Interviewer: What is the starting design, and how does it sit on its target?

Designer: It is a nanobody against a putative Se/S carrier protein-like domain-containing protein from Syntrophomonadaceae. Everything I say about binding is estimated from modeled structures, with no experimental test behind it.

Interviewer: Here is the target sequence: MSNLIKAEKYALFTFNTTSHALKAEKVLKALGAEFLIVPTLREISSSCGLSVKLSWENIEKYYNDLLENKVPVEGVFRVEKEGKKNNITKIEMA

And the starting nanobody, numbered sequentially along its chain: QVQLVESGGGLVQAGGSLRLSCAASGSTFNTYLDGWYRQAPGKQRELVAAILSNGRPFYADSVKGRFTLSRDNAKNTVYLQMNSLKPEDTAVYYCNVIGDDWYWGQGTQVTVSS

Computed backbone of the complex, before any changes:
Amino acid sequence: MSNLIKAEKYALFTFNTTSHALKAEKVLKALGAEFLIVPTLREISSSCGLSVKLSWENIEKYYNDLLENKVPVEGVFRVEKEGKKNNITKIEMA
Amino acid sequence: QVQLVESGGGLVQAGGSLRLSCAASGSTFNTYLDGWYRQAPGKQRELVAAILSNGRPFYADSVKGRFTLSRDNAKNTVYLQMNSLKPEDTAVYYCNVIGDDWYWGQGTQVTVSS
């Protein structure tokens, strides 16, 4: 994904605490992952106000990378912009 | 429509200070200036500092103790006070605001020489 900043289709991982979000950042950086830490969208209820933004094709890989490094992910969401609205779907991970 | 204007960047020697400003204008109400990001050449944009939904500031570990967020609600402006600057802080700094998505300014260059 060459420009995640402007992506209209992306995923978000949410976290229970800011410590988990920061650990996720460290793990993903060490793996060379393409992601952003962003404040959580207002439409998403989250225990912590920080999320990881990533491309849809990387959801399973990065989720498993975090799990293997003992970083719990609170929720996983697919987001698609349709005009001025976000179409948000929560994903159940195995 | 939200328009964001960053200012206050420049060239500074290591150990110096800069104060960045981000002013929001336009017809947006329920949007908030949430934070500051930076992007060094060849690197991904990263979060530097933000005001979280509970109103408390968040700072990346690399800047804790050196950078301070503040907000002037009357001017709809967020400031980033950057002290004890290091060459590693060299980047284009962007502010953002959350509405129905993340909105970005054009950025302001900060260059820290050794």

Which parts meet?

Designer: The binder's CDR3 lies against the target's P39, L41 and nearby strands, and its D101 forms a salt bridge with target K81. CDR1 reaches target R42, while CDR2 covers target L22 and L50. The framework rests on target I5, L36 and I37, with binder Q44 hydrogen-bonding to the backbone of target A33 and F35.

Interviewer: What does the mutation W102->E do?

Designer: This CDR3 tryptophan nestles among target Y10, L12, V38, L41 and K53 and hydrogen-bonds to the backbone of P39. The variant is a far poorer predicted binder, with no reliable pose. A short, charged side chain probably suits this largely hydrophobic pocket badly.

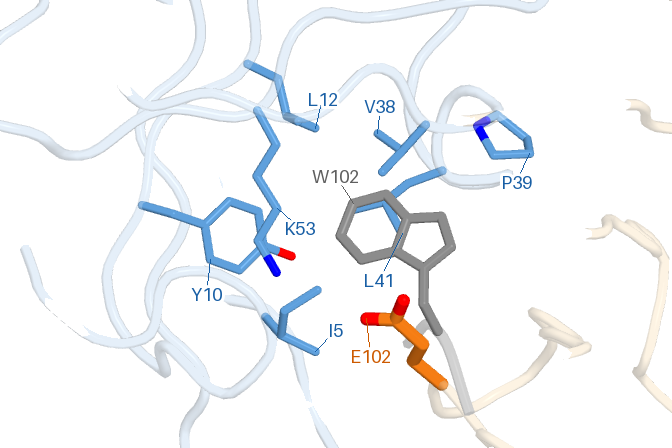
W102->E laid onto the earlier pose near target Y10, L12, V38 and L41, with the old side chain gray, the new one orange and target residues blue. Only one of the repeated predictions is pictured each time, with dashes for its possible hydrogen bonds; the text goes by what most predictions agree on, which may be fewer bonds.

Interviewer: And L52->F/W102->M?

Designer: L52, in CDR2, leans on target L50, and W102 occupies that pocket. Together they give a much poorer predicted binder that cannot be placed with confidence. Losing the tryptophan ring may be responsible, but this variant cannot separate the mutations.

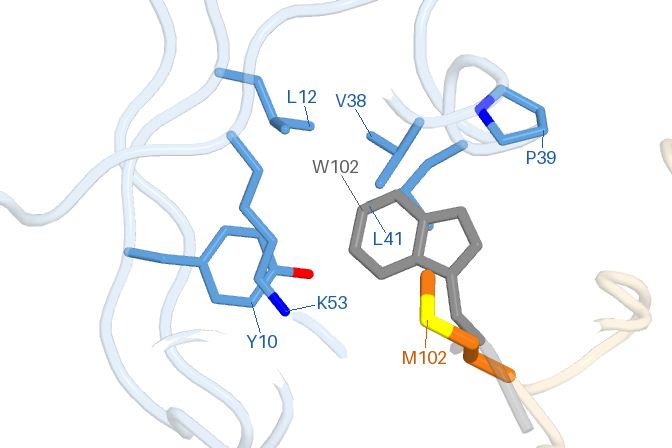
W102->M laid onto the earlier pose near target Y10, V38 and L41.

Interviewer: How about D34->E?

Designer: D34, in CDR1, only grazes target P39. Predicted binding is essentially unchanged, so the starting design stays. The glutamate finds no consistent partner, suggesting that the extra length offers little here.

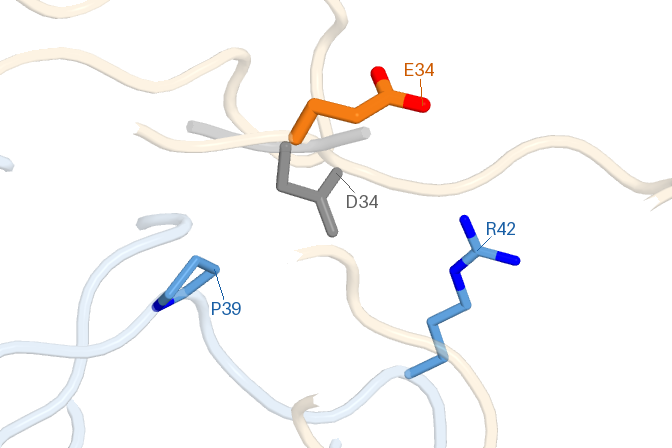
D34->E beside target P39 and R42.

Interviewer: What happens with I98->L?

Designer: I98, in CDR3, rests on target P39. This is a better predicted binder and becomes the best design so far. Leucine keeps P39, reaches target L41 and R42, and hydrogen-bonds to R42 through its own backbone. Binder Y37 also meets target I37, and binder W102 settles against P39. Branching one carbon farther from the backbone may fit this loop more closely.

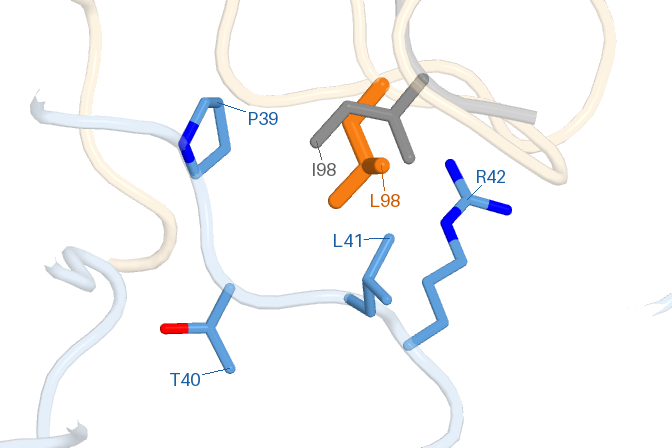
I98->L with target P39, T40, L41 and R42.

Interviewer: With L98 in place, what does W102->E do?

Designer: The tryptophan holds its earlier contacts, plus that packing on target P39. The result is again a far poorer predicted binder without a dependable pose. The nearby leucine apparently cannot compensate for a charge replacing the ring.

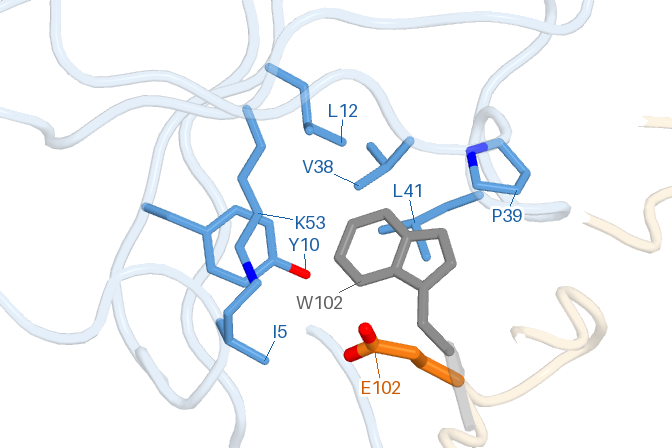
W102->E laid onto the earlier pose near target Y10, L12, P39 and K53.

Interviewer: And Y32->T?

Designer: Y32, in CDR1, lies against target R42. The variant is about equal as a predicted binder and is not kept. Threonine hydrogen-bonds to R42, perhaps trading one modest interaction for another.

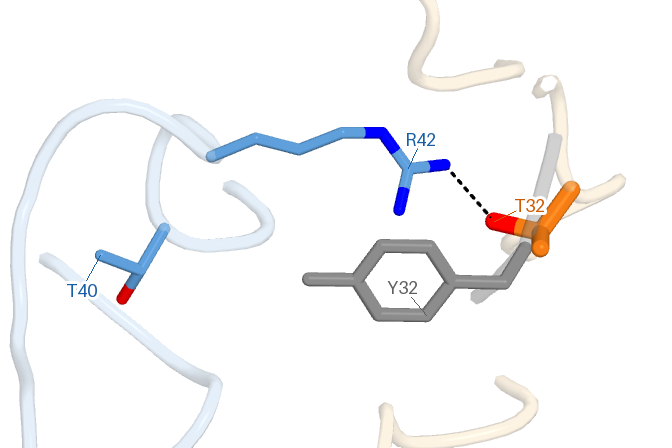
Y32->T near target T40 and R42.

Interviewer: What about W102->I?

Designer: This takes the ring from between target Y10, L12, V38 and L41. It makes a much poorer predicted binder, and no trustworthy pose emerges. Isoleucine is hydrophobic, so that property alone seems insufficient: it lacks tryptophan's breadth and its hydrogen-bond donor.

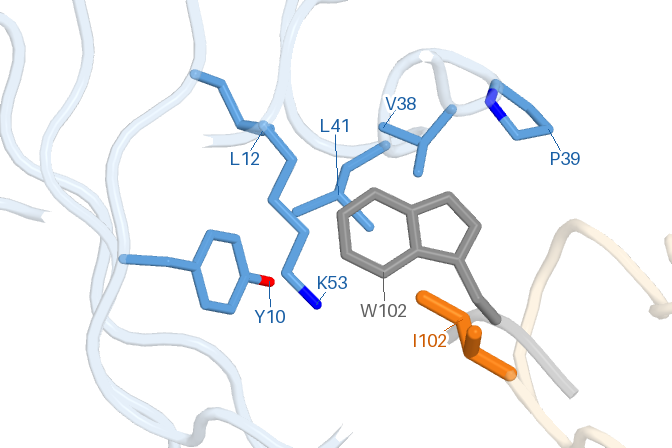
W102->I laid onto the earlier pose near target Y10, L12, V38 and L41.

Interviewer: How does L98->N fare?

Designer: L98 spans target P39, L41 and R42. With asparagine, the design is a poorer predicted binder. It keeps P39 and hydrogen-bonds to the backbone of target T40, but lets go of L41 and R42. Binder L33, Y37 and L47 also lose contacts. The new bond probably does not repay the lost packing.

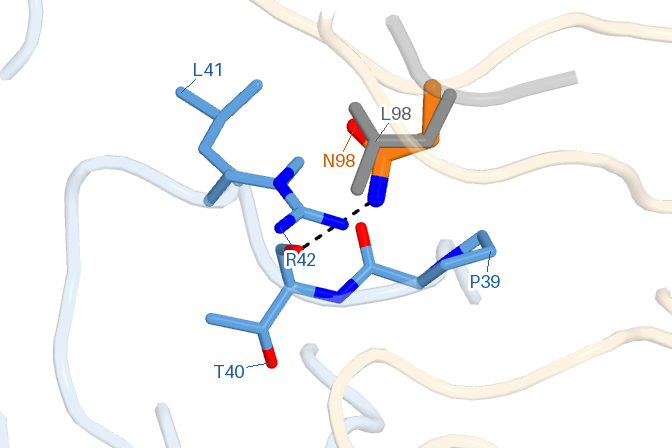
L98->N with target P39, T40, L41 and R42.

Interviewer: And T31->H?

Designer: T31, in CDR1, just brushes target R42. The variant is a far poorer predicted binder, with no convincing pose. So faint a contact does not explain that outcome.

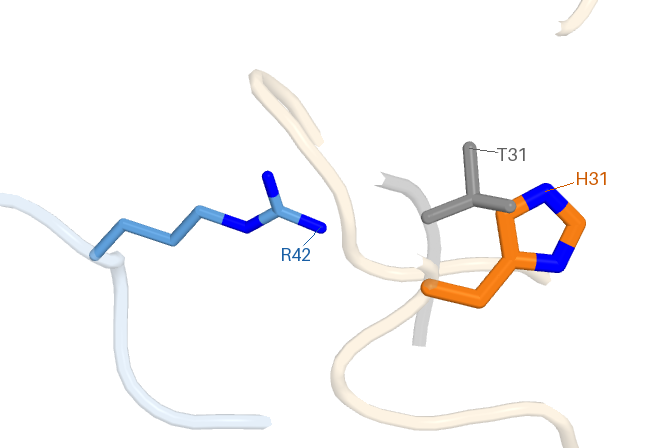
T31->H laid onto the earlier pose beside target R42.

Interviewer: What does W102->L do?

Designer: It replaces the ring that reaches from target Y10 and L12 to P39 and L41. This too is a much poorer predicted binder, and its placement is uncertain. Like isoleucine, leucine is probably too small to span the pocket.

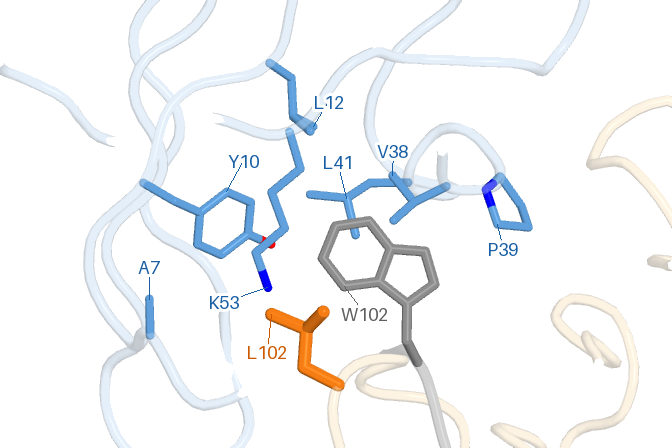
W102->L near target Y10, L12, V38 and L41.

Interviewer: How about L33->Q?

Designer: L33, in CDR1, sits against target P39. The variant is a far better predicted binder and is now the best design so far. Glutamine still rests on P39, and binder L98 actually loses its backbone hydrogen bond to target R42. The contacts leave the gain unexplained.

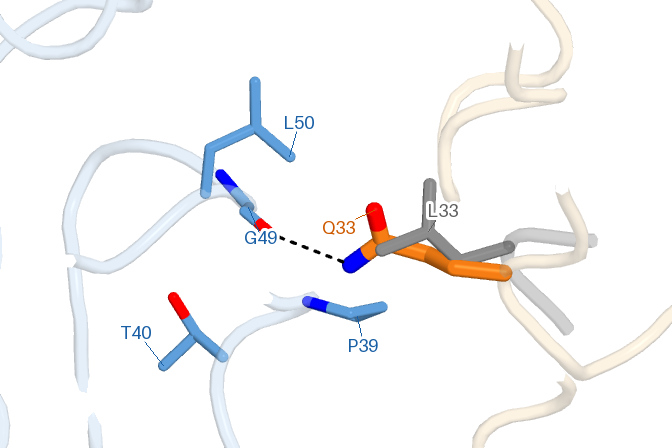
L33->Q near target P39, T40, G49 and L50.

Interviewer: And W102->M on that design?

Designer: W102 still fills its pocket and bonds to the backbone of target P39. Methionine gives a poorer predicted binder. There is a pose, but the new side chain only skims target V38 and K53. Binder L98 slips off target R42, and binder E46 comes near the like charge of target E25. A flexible chain seems a weak substitute for a broad ring.

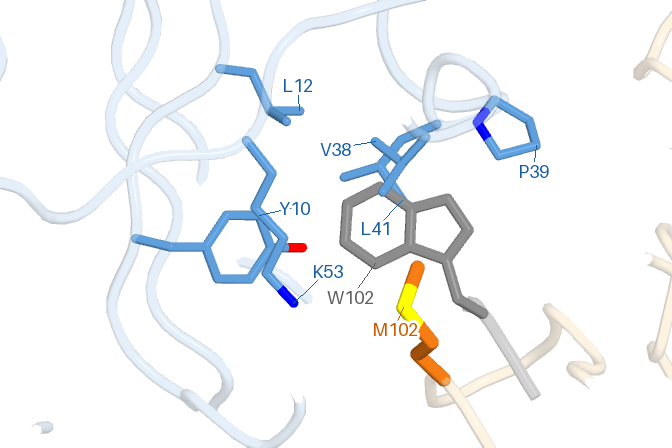
W102->M among target Y10, V38, L41 and K53.

Interviewer: What comes of Y32->D/F58->L?

Designer: Y32 now hardly reaches target R42, while F58, in CDR2, rests on target L22. The pair yields a better predicted binder, which takes over as the best design so far. D32 forms a salt bridge with R42, and L58 lies against target L50. The backbones of binder L98 and G99 also hydrogen-bond to R42. Holding that arginine may help, but neither mutation can claim the credit alone.

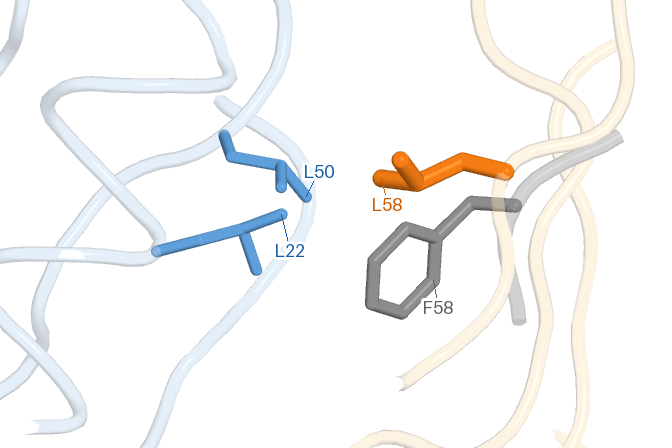
F58->L with target L22 and L50.

Interviewer: And T31->W/L98->Q?

Designer: T31 is at the fringe of target R42, and L98 covers P39, L41 and R42. This variant is a poorer predicted binder. W31 remains marginal, while Q98 keeps P39 and bonds to the backbone of target T40, giving up L41 and R42. Binder D32 and Q33 gain contacts, including a Q33 hydrogen bond to the backbone of target G49. The resemblance to N98 suggests lost leucine packing, though W31 could contribute.

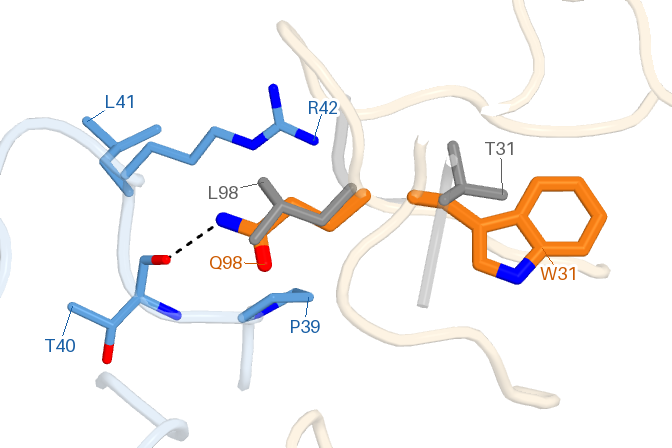
L98->Q and T31->W near target P39, T40, L41 and R42.

Interviewer: What about L98->D?

Designer: It replaces the same leucine against target P39, L41 and R42. The design becomes a far poorer predicted binder and has no reliable pose. Even with an arginine nearby, a charge probably sits badly against proline and leucine.

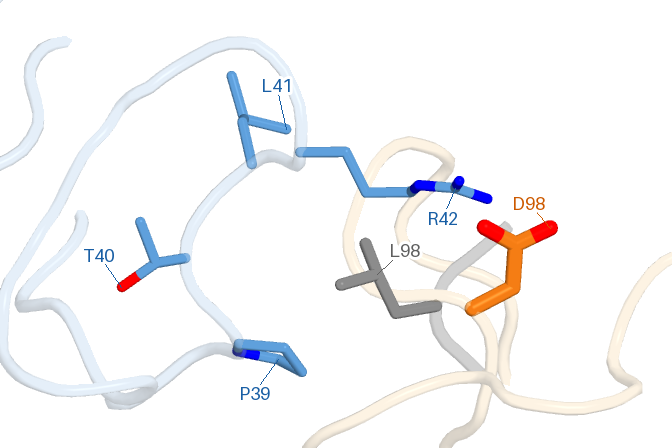
L98->D near target P39, L41 and R42.

Interviewer: How does L58->F/L98->F turn out?

Designer: L58 touches target L50, and L98 lines the stretch from target P39 to R42. The combination is a much poorer predicted binder. The restored F58 contacts L22 and L50, but F98 retains only R42. Binder Y37 leaves target I37, G99 loses its bond to R42, and W102 leaves target L12. The ring at 98 may be too bulky, although its effect is not isolated.

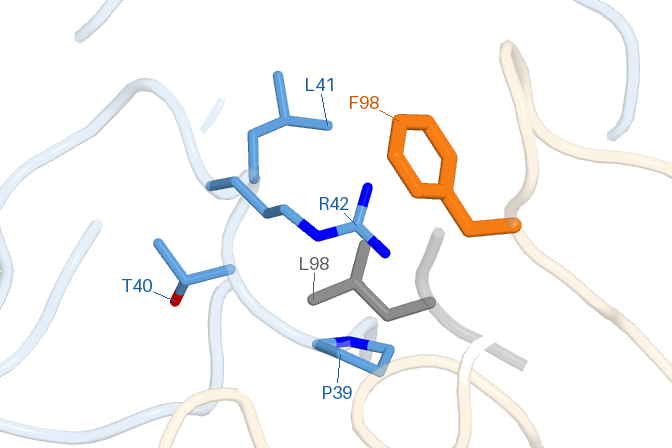
L98->F with target P39, T40, L41 and R42.

Interviewer: And L52->N/W102->M?

Designer: L52 leans on target L50, and W102 sits in its pocket. Here we get a far poorer predicted binder. N52 makes no lasting contact and M102 packs only against target V38 and P39, though binder N96 gains P39. Methionine alone was unfavorable in an earlier design, and losing the hydrophobic contact at 52 may add to that.

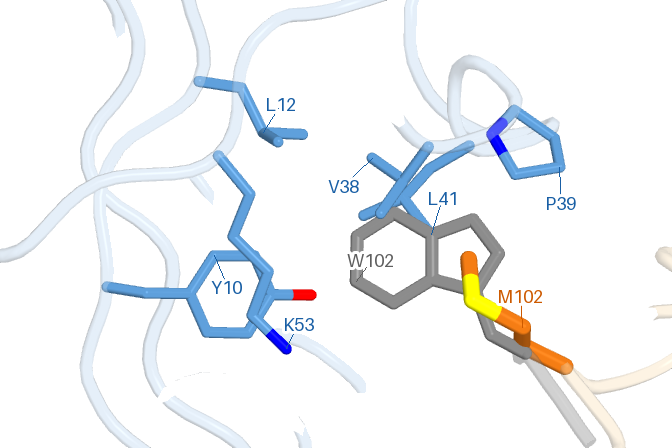
W102->M near target Y10, V38, P39 and L41.

Interviewer: What does L52->F do by itself?

Designer: It replaces the leucine against target L50. The variant is a comparable predicted binder and is not kept. Phenylalanine covers target G49 and L50, and binder D32 and Q33 gain packing, but L98 loses its hold on target R42. These may cancel out. This tolerance points toward W102->M as the likelier problem in the earlier L52->F/W102->M pair.

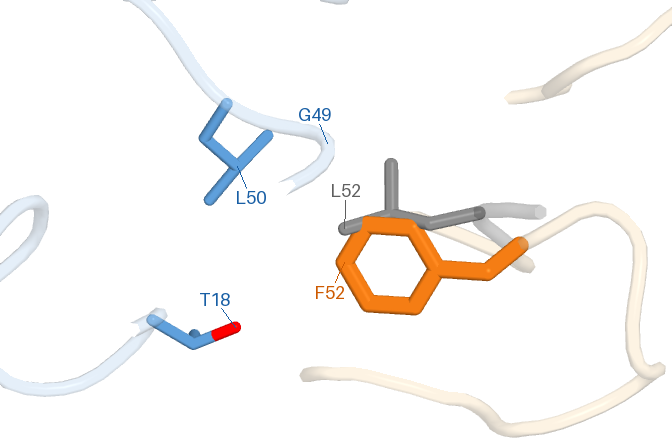
L52->F near target T18, G49 and L50.

Interviewer: Which design is best overall?

Designer: The one carrying Y32->D/L33->Q/F58->L/I98->L. It is a far better predicted binder than the start, with a confidently modeled interface.

Its sequence is: QVQLVESGGGLVQAGGSLRLSCAASGSTFNTDQDGWYRQAPGKQRELVAAILSNGRPLYADSVKGRFTLSRDNAKNTVYLQMNSLKPEDTAVYYCNVLGDDWYWGQGTQVTVSS

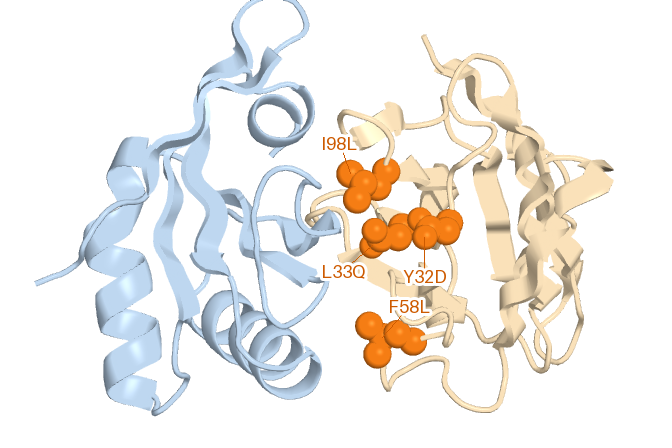
The whole final complex, with the target pale blue, the binder pale orange and side chains that differ from the start as orange spheres.

Interviewer: So what does this target want from a binder?

Designer: The predictions favor tryptophan at binder position 102, filling the pocket around target Y10, L12, V38 and L41 and bonding to the P39 backbone. At 98 they favor leucine across target P39, L41 and R42. Glutamine is preferred over leucine at 33, for unclear reasons. Aspartate at 32, facing target R42, and leucine at 58, on target L50, are favored as a pair, while 52 accepts leucine or phenylalanine. The framework contacts along target I5, L36 and I37 are present in the final design, as are salt bridges from binder E46 and D101 to target K29 and K81, but no variant probes them.

The predictions argue against smaller or charged side chains at 102, polar or charged ones at 98, and histidine at 31. Phenylalanine at 98 and asparagine at 52 also look risky, though each appears only alongside another mutation.